Designing a minibinder against a zinc-ribbon domain-containing protein

The target is a zinc-ribbon domain-containing protein from Coriobacteriia. Its site centers on an exposed beta strand, with hydrophobic side chains along it and arginines and lysines nearby.

Target sequence: MRPDIDQPTTFLWSASITVARQGHPSPVPMQAIHPYCGDRKVLKGYNDLRTTHPEIAREWNKERNGDLKPTDVIANSNKRVWWKCKEGHEWSGLIANRARRGKADPGCPYCSGRKVLAGFNDLATTHPGIAAMWHPRMNKRLNPTGVQAVSRKPAWWRGECGRVYQMAVRDRVRAKPGYCPYCSGRKRPERPIRLD

The binder has 89 residues and starts as: SEEDREELIELLEDLIEALEDLDEEATEEAIRRLTEFFSERGETFSINLVPVEGEGSPFPLAESPDQLSKEQKAELYIEAAWNYVDSLR

Computed backbone of the complex, before any changes:
Amino acid sequence: MRPDIDQPTTFLWSASITVARQGHPSPVPMQAIHPYCGDRKVLKGYNDLRTTHPEIAREWNKERNGDLKPTDVIANSNKRVWWKCKEGHEWSGLIANRARRGKADPGCPYCSGRKVLAGFNDLATTHPGIAAMWHPRMNKRLNPTGVQAVSRKPAWWRGECGRVYQMAVRDRVRAKPGYCPYCSGRKRPERPIRLD
Amino acid sequence: SEEDREELIELLEDLIEALEDLDEEATEEAIRRLTEFFSERGETFSINLVPVEGEGSPFPLAESPDQLSKEQKAELYIEAAWNYVDSLR
Repeated sequence: MRPDIDQPTTFLWSASITVARQGHPSPVPMQAIHPYCGDRKVLKGYNDLRTTHPEIAREWNKERNGDLKPTDVIANSNKRVWWKCKEGHEWSGLIANRARRGKADPGCPYCSGRKVLAGFNDLATTHPGIAAMWHPRMNKRLNPTGVQAVSRKPAWWRGECGRVYQMAVRDRVRAKPGYCPYCSGRKRPERPIRLD
Repeated sequence: SEEDREELIELLEDLIEALEDLDEEATEEAIRRLTEFFSERGETFSINLVPVEGEGSPFPLAESPDQLSKEQKAELYIEAAWNYVDSLR
């Protein structure tokens, strides 16, 4: 019996960006997972992540990483692990992405604003007065709990004047509460914008 | 150049936004712009899903990228784009 024929092979998937010069037969081939380049033997107390990068190791998610400990890995490891920041936010990411030589640690994606977390950094939480102007039916899947105040996404608003207009979230946040593009004369409707 | 770097970061951020929206047309346009940016400078650009070591991983495995949801694929592409932005800074 040949088990490798009878059992499909499964993989963890990642994304890779490749930039190469035109006209060359191959791009830079080396990736950190090569046995001699990226998978060096862990010497606990010397090159392990807790020893070399203690601030990053403090964000190790003990509950979600099982038996794997920060003393079992080196900083340039390609292993994906769970992290937990001081605010209690949890995310996954490659160890090497947090420990690049000469680069700042990107850290928690919610604290940094790279990802929205409803109840923390979303518009409804940070700017409830602006979120109250959100049109209840014209935004479809987009919700004030799913965007941040700095978002360039266009959204439909209902102003105090009763008019309905489309405006980027960050522009609505920057504008005065009473601003409306039709009341200001910036836009002239050919027909009235649909009201509720 | 510094101007090129700032332009590249903006193009990558546009890609990230398109992926967050799961907007396939915007994503294709963002990739086209990135491809053009690098082509004008004598380089090629690609972004692909690749298999990686999954031994002992707490994360779900798949036989092929087609078994991943659109949301899962977008999240991986977004991570790669942010890692590239970080390498430029």

Binder residues 43 to 51 form a strand that pairs with the target's. A long loop follows, leading into helix 3, which lies alongside. All structures and outcomes here come from computation, not from experiment. Each variant is compared with the parent sequence, meaning the best design so far.

1. Q: What happens with serine in place of Gly54, a loop residue grazing target Leu12, and arginine in place of Leu76, which rests on target Trp13 and Ser14 from helix 3? A: The result is a large predicted loss, with no reliable placement of the binder. Burying a charge beside tryptophan is a plausible cause, though the serine may contribute.

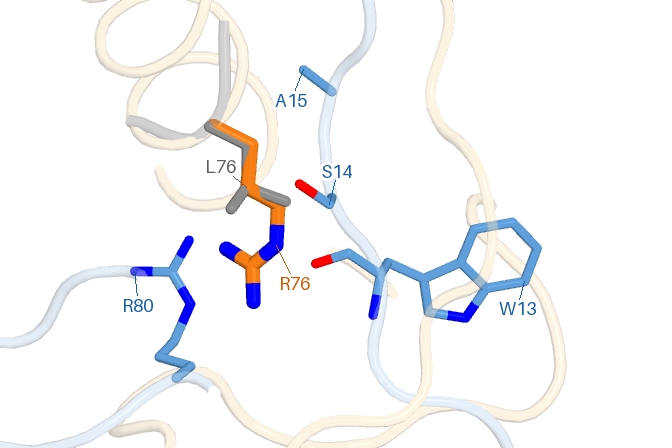
Arginine in place of Leu76, overlaid on the parent pose near target Trp13 and Ser14, with the old side chain gray, the new orange and target residues blue. In every panel, a dashed line is a polar contact in that particular model; the description keeps to bonds found in a majority of the models.

2. Q: Binder Phe38, in helix 2, lies against target Val19, and loop residue Glu63 against target Pro8. What about methionine in place of Phe38 and serine in place of Glu63? A: The modelled interface improves, and this becomes the parent sequence. Met38 keeps the Val19 contact, Ser63 brushes the target around Thr10, and binder Val52 and Pro58 reach target Asn78 and Trp82, respectively. The loop may settle better, but either substitution could be responsible.

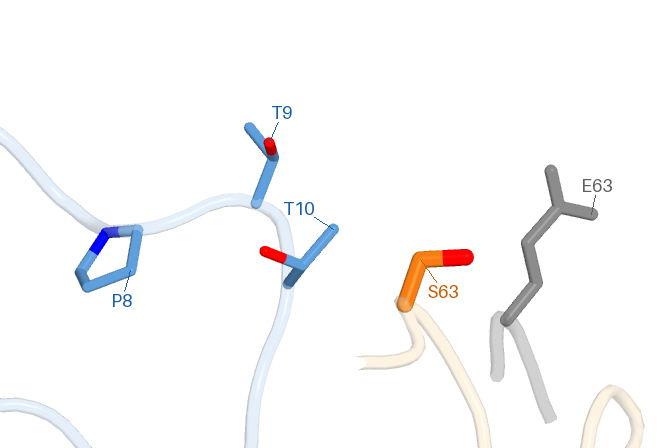
Serine in place of Glu63, with target Pro8, Thr9 and Thr10.

3. Q: Suppose we put proline in place of Ser63, with its light loop contacts, and aspartate in place of Asn83, which hydrogen-bonds from helix 3 to target Asn97 and Arg100. What follows? A: The prediction is essentially unchanged, so the parent stays. Asp83 forms salt bridges with target Arg100 and Arg101, but losses elsewhere, including binder Glu53's bridge to target Lys79, may offset them.

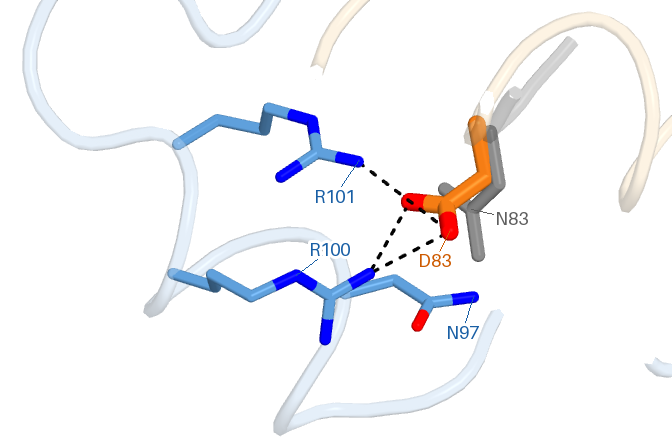
Aspartate in place of Asn83, with target Asn97, Arg100 and Arg101.

4. Q: In the binder's loop, Ala62 makes backbone hydrogen bonds to target Phe11 and Trp13; in helix 3, Trp82 leans on target Arg114. How do asparagine in place of Ala62 and glutamate in place of Trp82 fare? A: The modelled interface deteriorates sharply, leaving no trustworthy arrangement. Glutamate could attract arginine, but perhaps cannot replace the broad surface of a tryptophan ring.

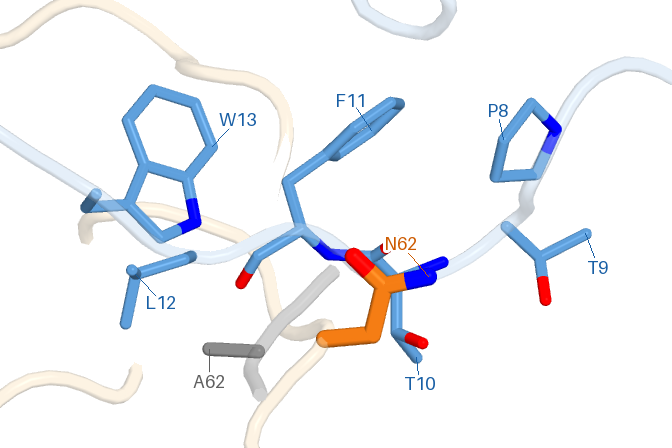
Asparagine in place of Ala62, overlaid on the parent pose near target Phe11 and Trp13.

5. Q: What comes of valine in place of Glu43, a strand residue touching target Val19, Ala20 and Gln22, and aspartate in place of Glu79, which links helix 3 to target Arg80 and Asn97? A: The pair is computed to be strongly unfavorable. No dependable complex emerges, so we can only suspect that the shorter side chains lack the necessary reach.

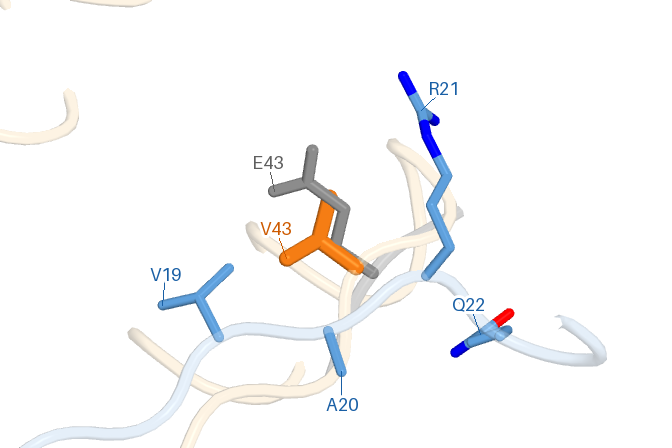
Valine in place of Glu43, overlaid on the parent pose near target Val19 to Gln22.

6. Q: Consider isoleucine in place of Ala62, bonded to target Phe11 and Trp13, and histidine in place of Arg89, whose charge at the binder's tail sits near target Arg114. What changes? A: The modelled interaction holds about level, and the parent is retained. Neither new residue keeps a steady target contact. Relief of repulsion between the arginines may balance the lost loop bonds.

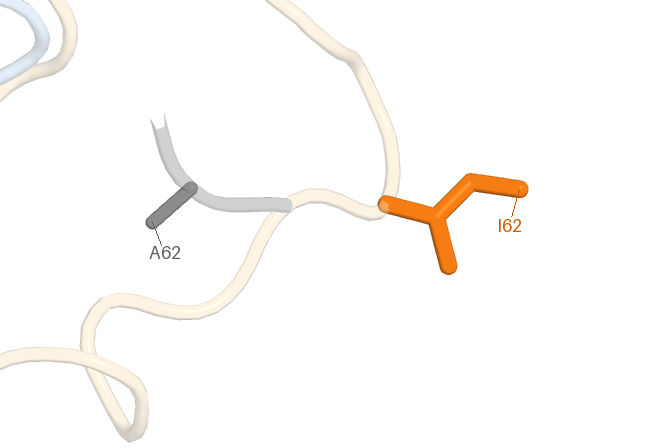
Isoleucine in place of Ala62, with the old binder overlaid on the new pose.

7. Q: Binder Glu20, in helix 1, skims target Arg114, while loop residue Pro58 sits against target Trp82. What about glutamine in place of each? A: The modelled interaction gets much weaker. Neither glutamine holds onto the target, and the loop gains a backbone bond to target Trp13 while releasing Asn78 and Lys79. Losing proline's rigidity may explain the rearrangement.

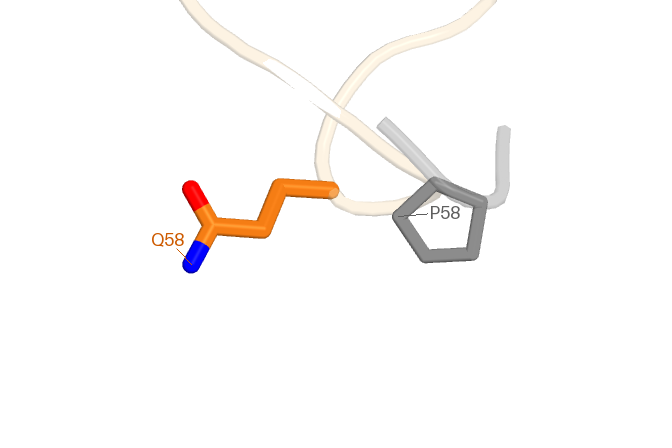
Glutamine in place of Pro58, with the old binder overlaid on the new pose.

8. Q: What if alanine in place of Glu55, a loop residue with a backbone hydrogen bond to target Lys79, accompanies aspartate in place of Asn83, the partner of target Asn97 and Arg100? A: This brings a predicted gain, and both substitutions are carried forward. Asp83 bridges to target Arg100 and Arg101, Ala55 touches target Leu68, and binder Ala55 and Glu53 pair with the backbone of target Arg80. Since Asp83 brings no net benefit alongside Pro63 in variant 3, its value may depend on how the loop sits.

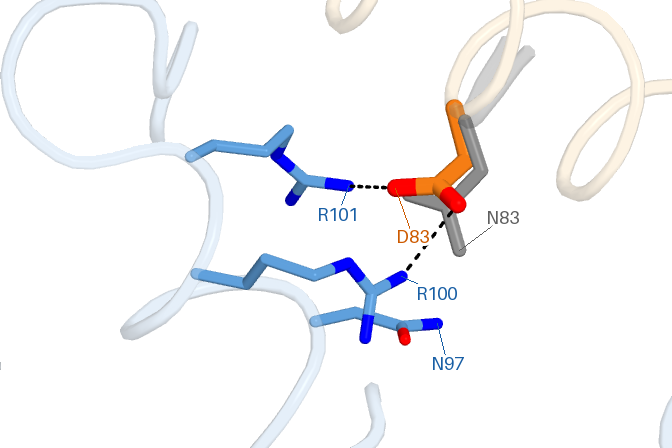
Aspartate in place of Asn83, with target Asn97, Arg100 and Arg101.

9. Q: Binder Phe45, on the strand, and Ala80, on helix 3, both meet target Ile17, and Ala80 also meets target Ala15. What do leucine in place of Phe45 and phenylalanine in place of Ala80 do? A: They produce a large predicted loss. Both keep their partners and Phe80 adds target Ser16, yet binder Leu76 leaves target Ser14 and binder Tyr84 leaves target Val19. The bulky ring may wedge the helix away.

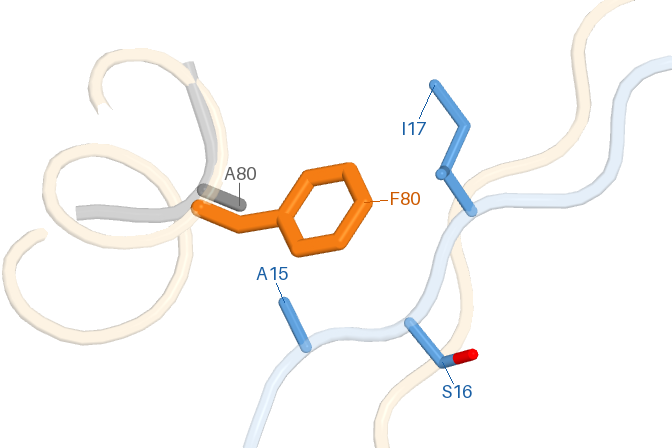
Phenylalanine in place of Ala80, with target Ala15, Ser16 and Ile17.

10. Q: How about leucine in place of Ala80, facing target Ala15 and Ile17, and leucine in place of Gly42, a loop residue paired with the backbone of target Gln22? A: The modelled interface deteriorates severely, and the binder's position becomes uncertain. Crowding at position 80 would fit variant 9 too, although the turn into the strand may also need glycine's flexibility.

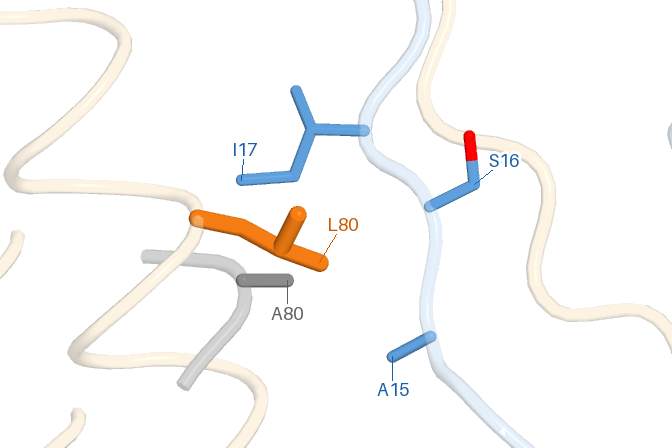
Leucine in place of Ala80, overlaid on the parent pose near target Ala15 to Ile17.

11. Q: Binder loop residue Gly56 brushes target Arg64, Asn65 and Trp82, and Asp86 bridges from helix 3 to target Arg101 and Arg114. What results from aspartate in place of Gly56 and glutamate in place of Asp86? A: The combination is computed to be highly unfavorable, with no credible docking to inspect. Although acids suit a basic neighborhood, room in the loop or side-chain length may matter more.

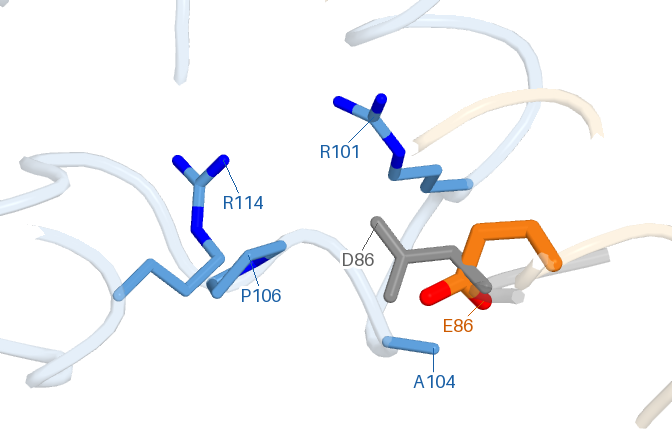
Glutamate in place of Asp86, with target Arg101, Ala104, Pro106 and Arg114.

12. Q: Take tyrosine in place of Asn48, strand-paired with target Ser16, and isoleucine in place of Ser64, a loop residue just reaching target Trp13. What do you expect? A: The predicted loss is large. Tyr48 keeps the backbone bond and adds contact with target Thr18, but Ile64 finds no lasting partner, and binder Glu53 loses its backbone bond to target Arg80. Disturbance of the loop probably outweighs the added packing.

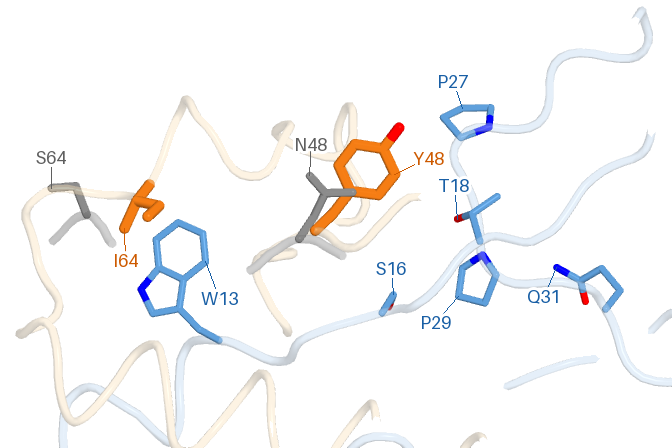
Tyrosine in place of Asn48 and isoleucine in place of Ser64, with target Trp13, Ser16 and Thr18.

13. Q: Binder Leu61, in the loop, nestles against target Phe11 and Leu12, and Glu75, in helix 3, forms a salt bridge with target Lys115. What about glutamine in place of Leu61 and asparagine in place of Glu75? A: The modelled interaction gets far weaker, and no binding mode is well supported. A hydrophobic side chain and a charge disappear together, so their costs cannot be separated.

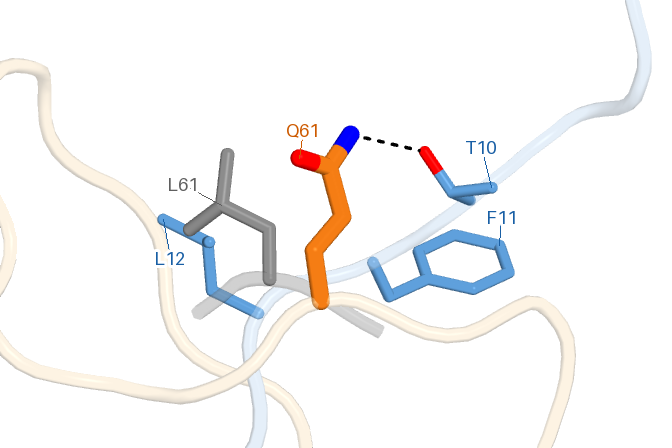
Glutamine in place of Leu61, with target Thr10, Phe11 and Leu12.

14. Q: In the binder's loop, Glu53 engages target Lys79 and the Arg80 backbone, while Phe59 lies among target Leu12, Arg80, Trp82 and Ser92. How do alanine in place of Glu53 and leucine in place of Phe59 perform? A: The modelled interface deteriorates greatly. Ala53 makes no stable contact, Leu59 moves to target Trp13 and Ser14, and binder Ala55 loses its bond to target Arg80. The loop appears to have slipped an anchor.

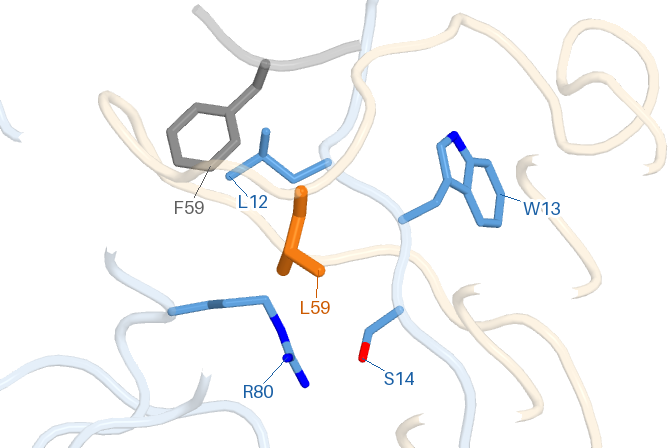
Leucine in place of Phe59 near target Leu12 to Ser14 and Arg80, with the old binder overlaid on the new pose.

15. Q: What follows from asparagine in place of Phe45, the strand residue against target Ile17, and aspartate in place of Glu79, the helix 3 partner of target Arg80? A: A large predicted loss follows. Asp79 bridges to target Arg80 and now Lys115 as well, whereas Asn45 only grazes target Thr18 and Val19. Lost hydrophobic cover over Ile17 is the likelier cause. Aspartate can evidently reach here, which shifts suspicion in variant 5 toward binder Val43, though both variants share Asp79.

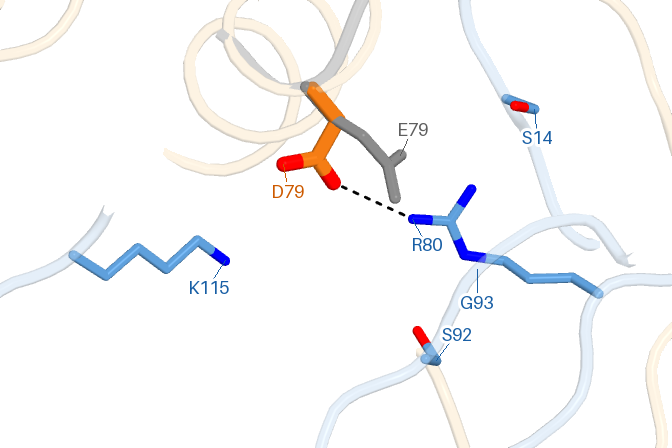
Aspartate in place of Glu79, with target Ser14, Arg80 and Lys115.

16. Q: Binder Glu43 lies along target Val19 and Ala20, and binder Glu75 pairs with target Lys115. What happens with tyrosine in place of Glu43 and tryptophan in place of Glu75? A: This is computed to be very unfavorable, and the complex cannot be modelled with confidence. Every variant altering either glutamate has fared poorly, suggesting that their shape or charge matters, though neither is changed alone.

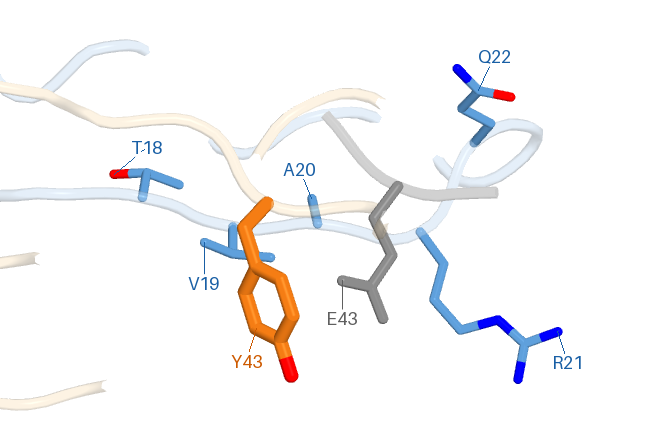
Tyrosine in place of Glu43, overlaid on the parent pose near target Thr18 to Gln22.

17. Q: The binder's loop meets target Phe11 and Leu12 lightly through Pro60 and more closely through Leu61. What about leucine in place of Pro60 and glutamate in place of Leu61? A: The modelled interaction gets stronger, giving a new parent sequence. Leu60 bonds to the backbone of target Trp13 and rests on target Arg80, Glu61 still touches Leu12, and binder Gly56 and Ser57 engage target Trp82. Unlike proline, leucine has a backbone NH to donate, which may explain the gain, although the two substitutions are not tested separately.

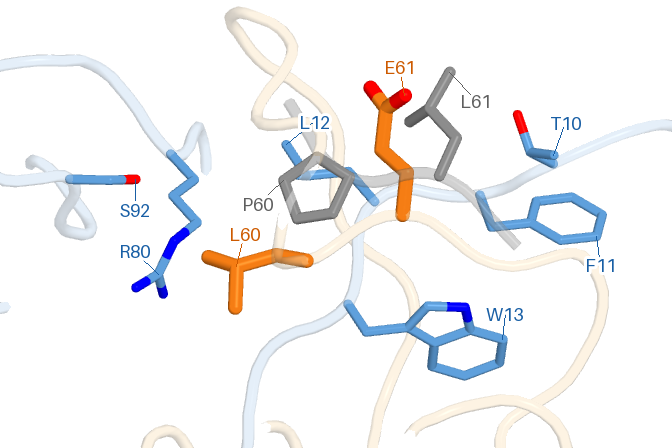
Leucine in place of Pro60 and glutamate in place of Leu61, with target Phe11, Leu12, Trp13 and Arg80.

18. Q: What is the effect of methionine in place of Leu49, a strand residue against target Ala15, and leucine in place of Glu53, the loop's link to target Lys79 and Arg80? A: There is a large predicted loss, with no convincing bound structure. Removal of the Lys79 salt bridge would also fit variant 14, but methionine may fit poorly too.

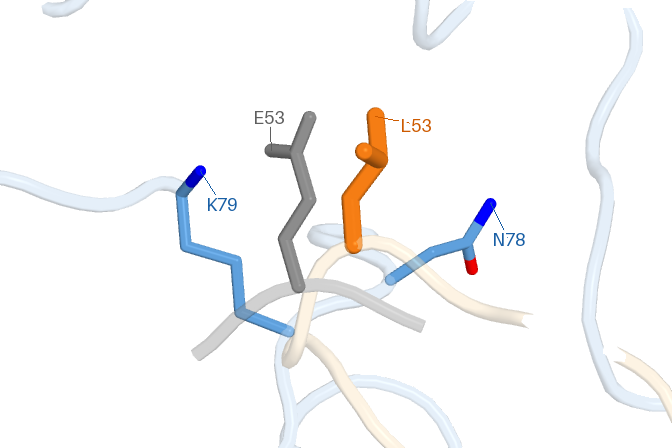
Leucine in place of Glu53, overlaid on the parent pose near target Asn78 and Lys79.

The best design is variant 17, a large predicted gain over the start. It carries Met38, Ala55, Leu60, Glu61, Ser63 and Asp83.

Its sequence is: SEEDREELIELLEDLIEALEDLDEEATEEAIRRLTEFMSERGETFSINLVPVEGAGSPFLEASSPDQLSKEQKAELYIEAAWDYVDSLR

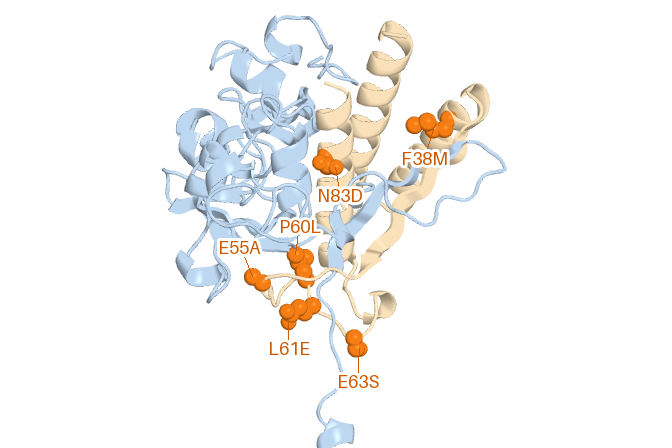
The whole final complex, with the target pale blue, the binder pale orange and side chains that differ from the start as orange spheres.

What does this target want from a binder? The predictions favor backbone pairing along the target strand from Leu12 to Gln22, supplied by binder Gly42, Thr44, Ser46, Asn48, Val50 and Val52. Hydrophobic side chains cover that strand: binder Phe45, Ile47 and Tyr84 on target Ile17, binder Leu76 on target Trp13, and a small residue, Ala80, where the binder's helix passes close.

Around this core, the models favor acids facing the target's basic residues: binder Glu53 with Lys79, Glu75 with Lys115, Glu79 with Arg80, and Asp83 and Asp86 with the patch of Arg100, Arg101 and Arg114. They also favor a loop whose backbone can bond to target Arg80 and Trp13, as with binder Ala55 and Leu60.

Because substitutions come in pairs, advice on single positions remains an inference. With that caution, the predictions argue against bulk at binder position 80, polar or charged residues at 45 and 76, and removal of the glutamates at 43, 53 and 75. A new contact seems to be worth little if it displaces the surrounding loop or helix.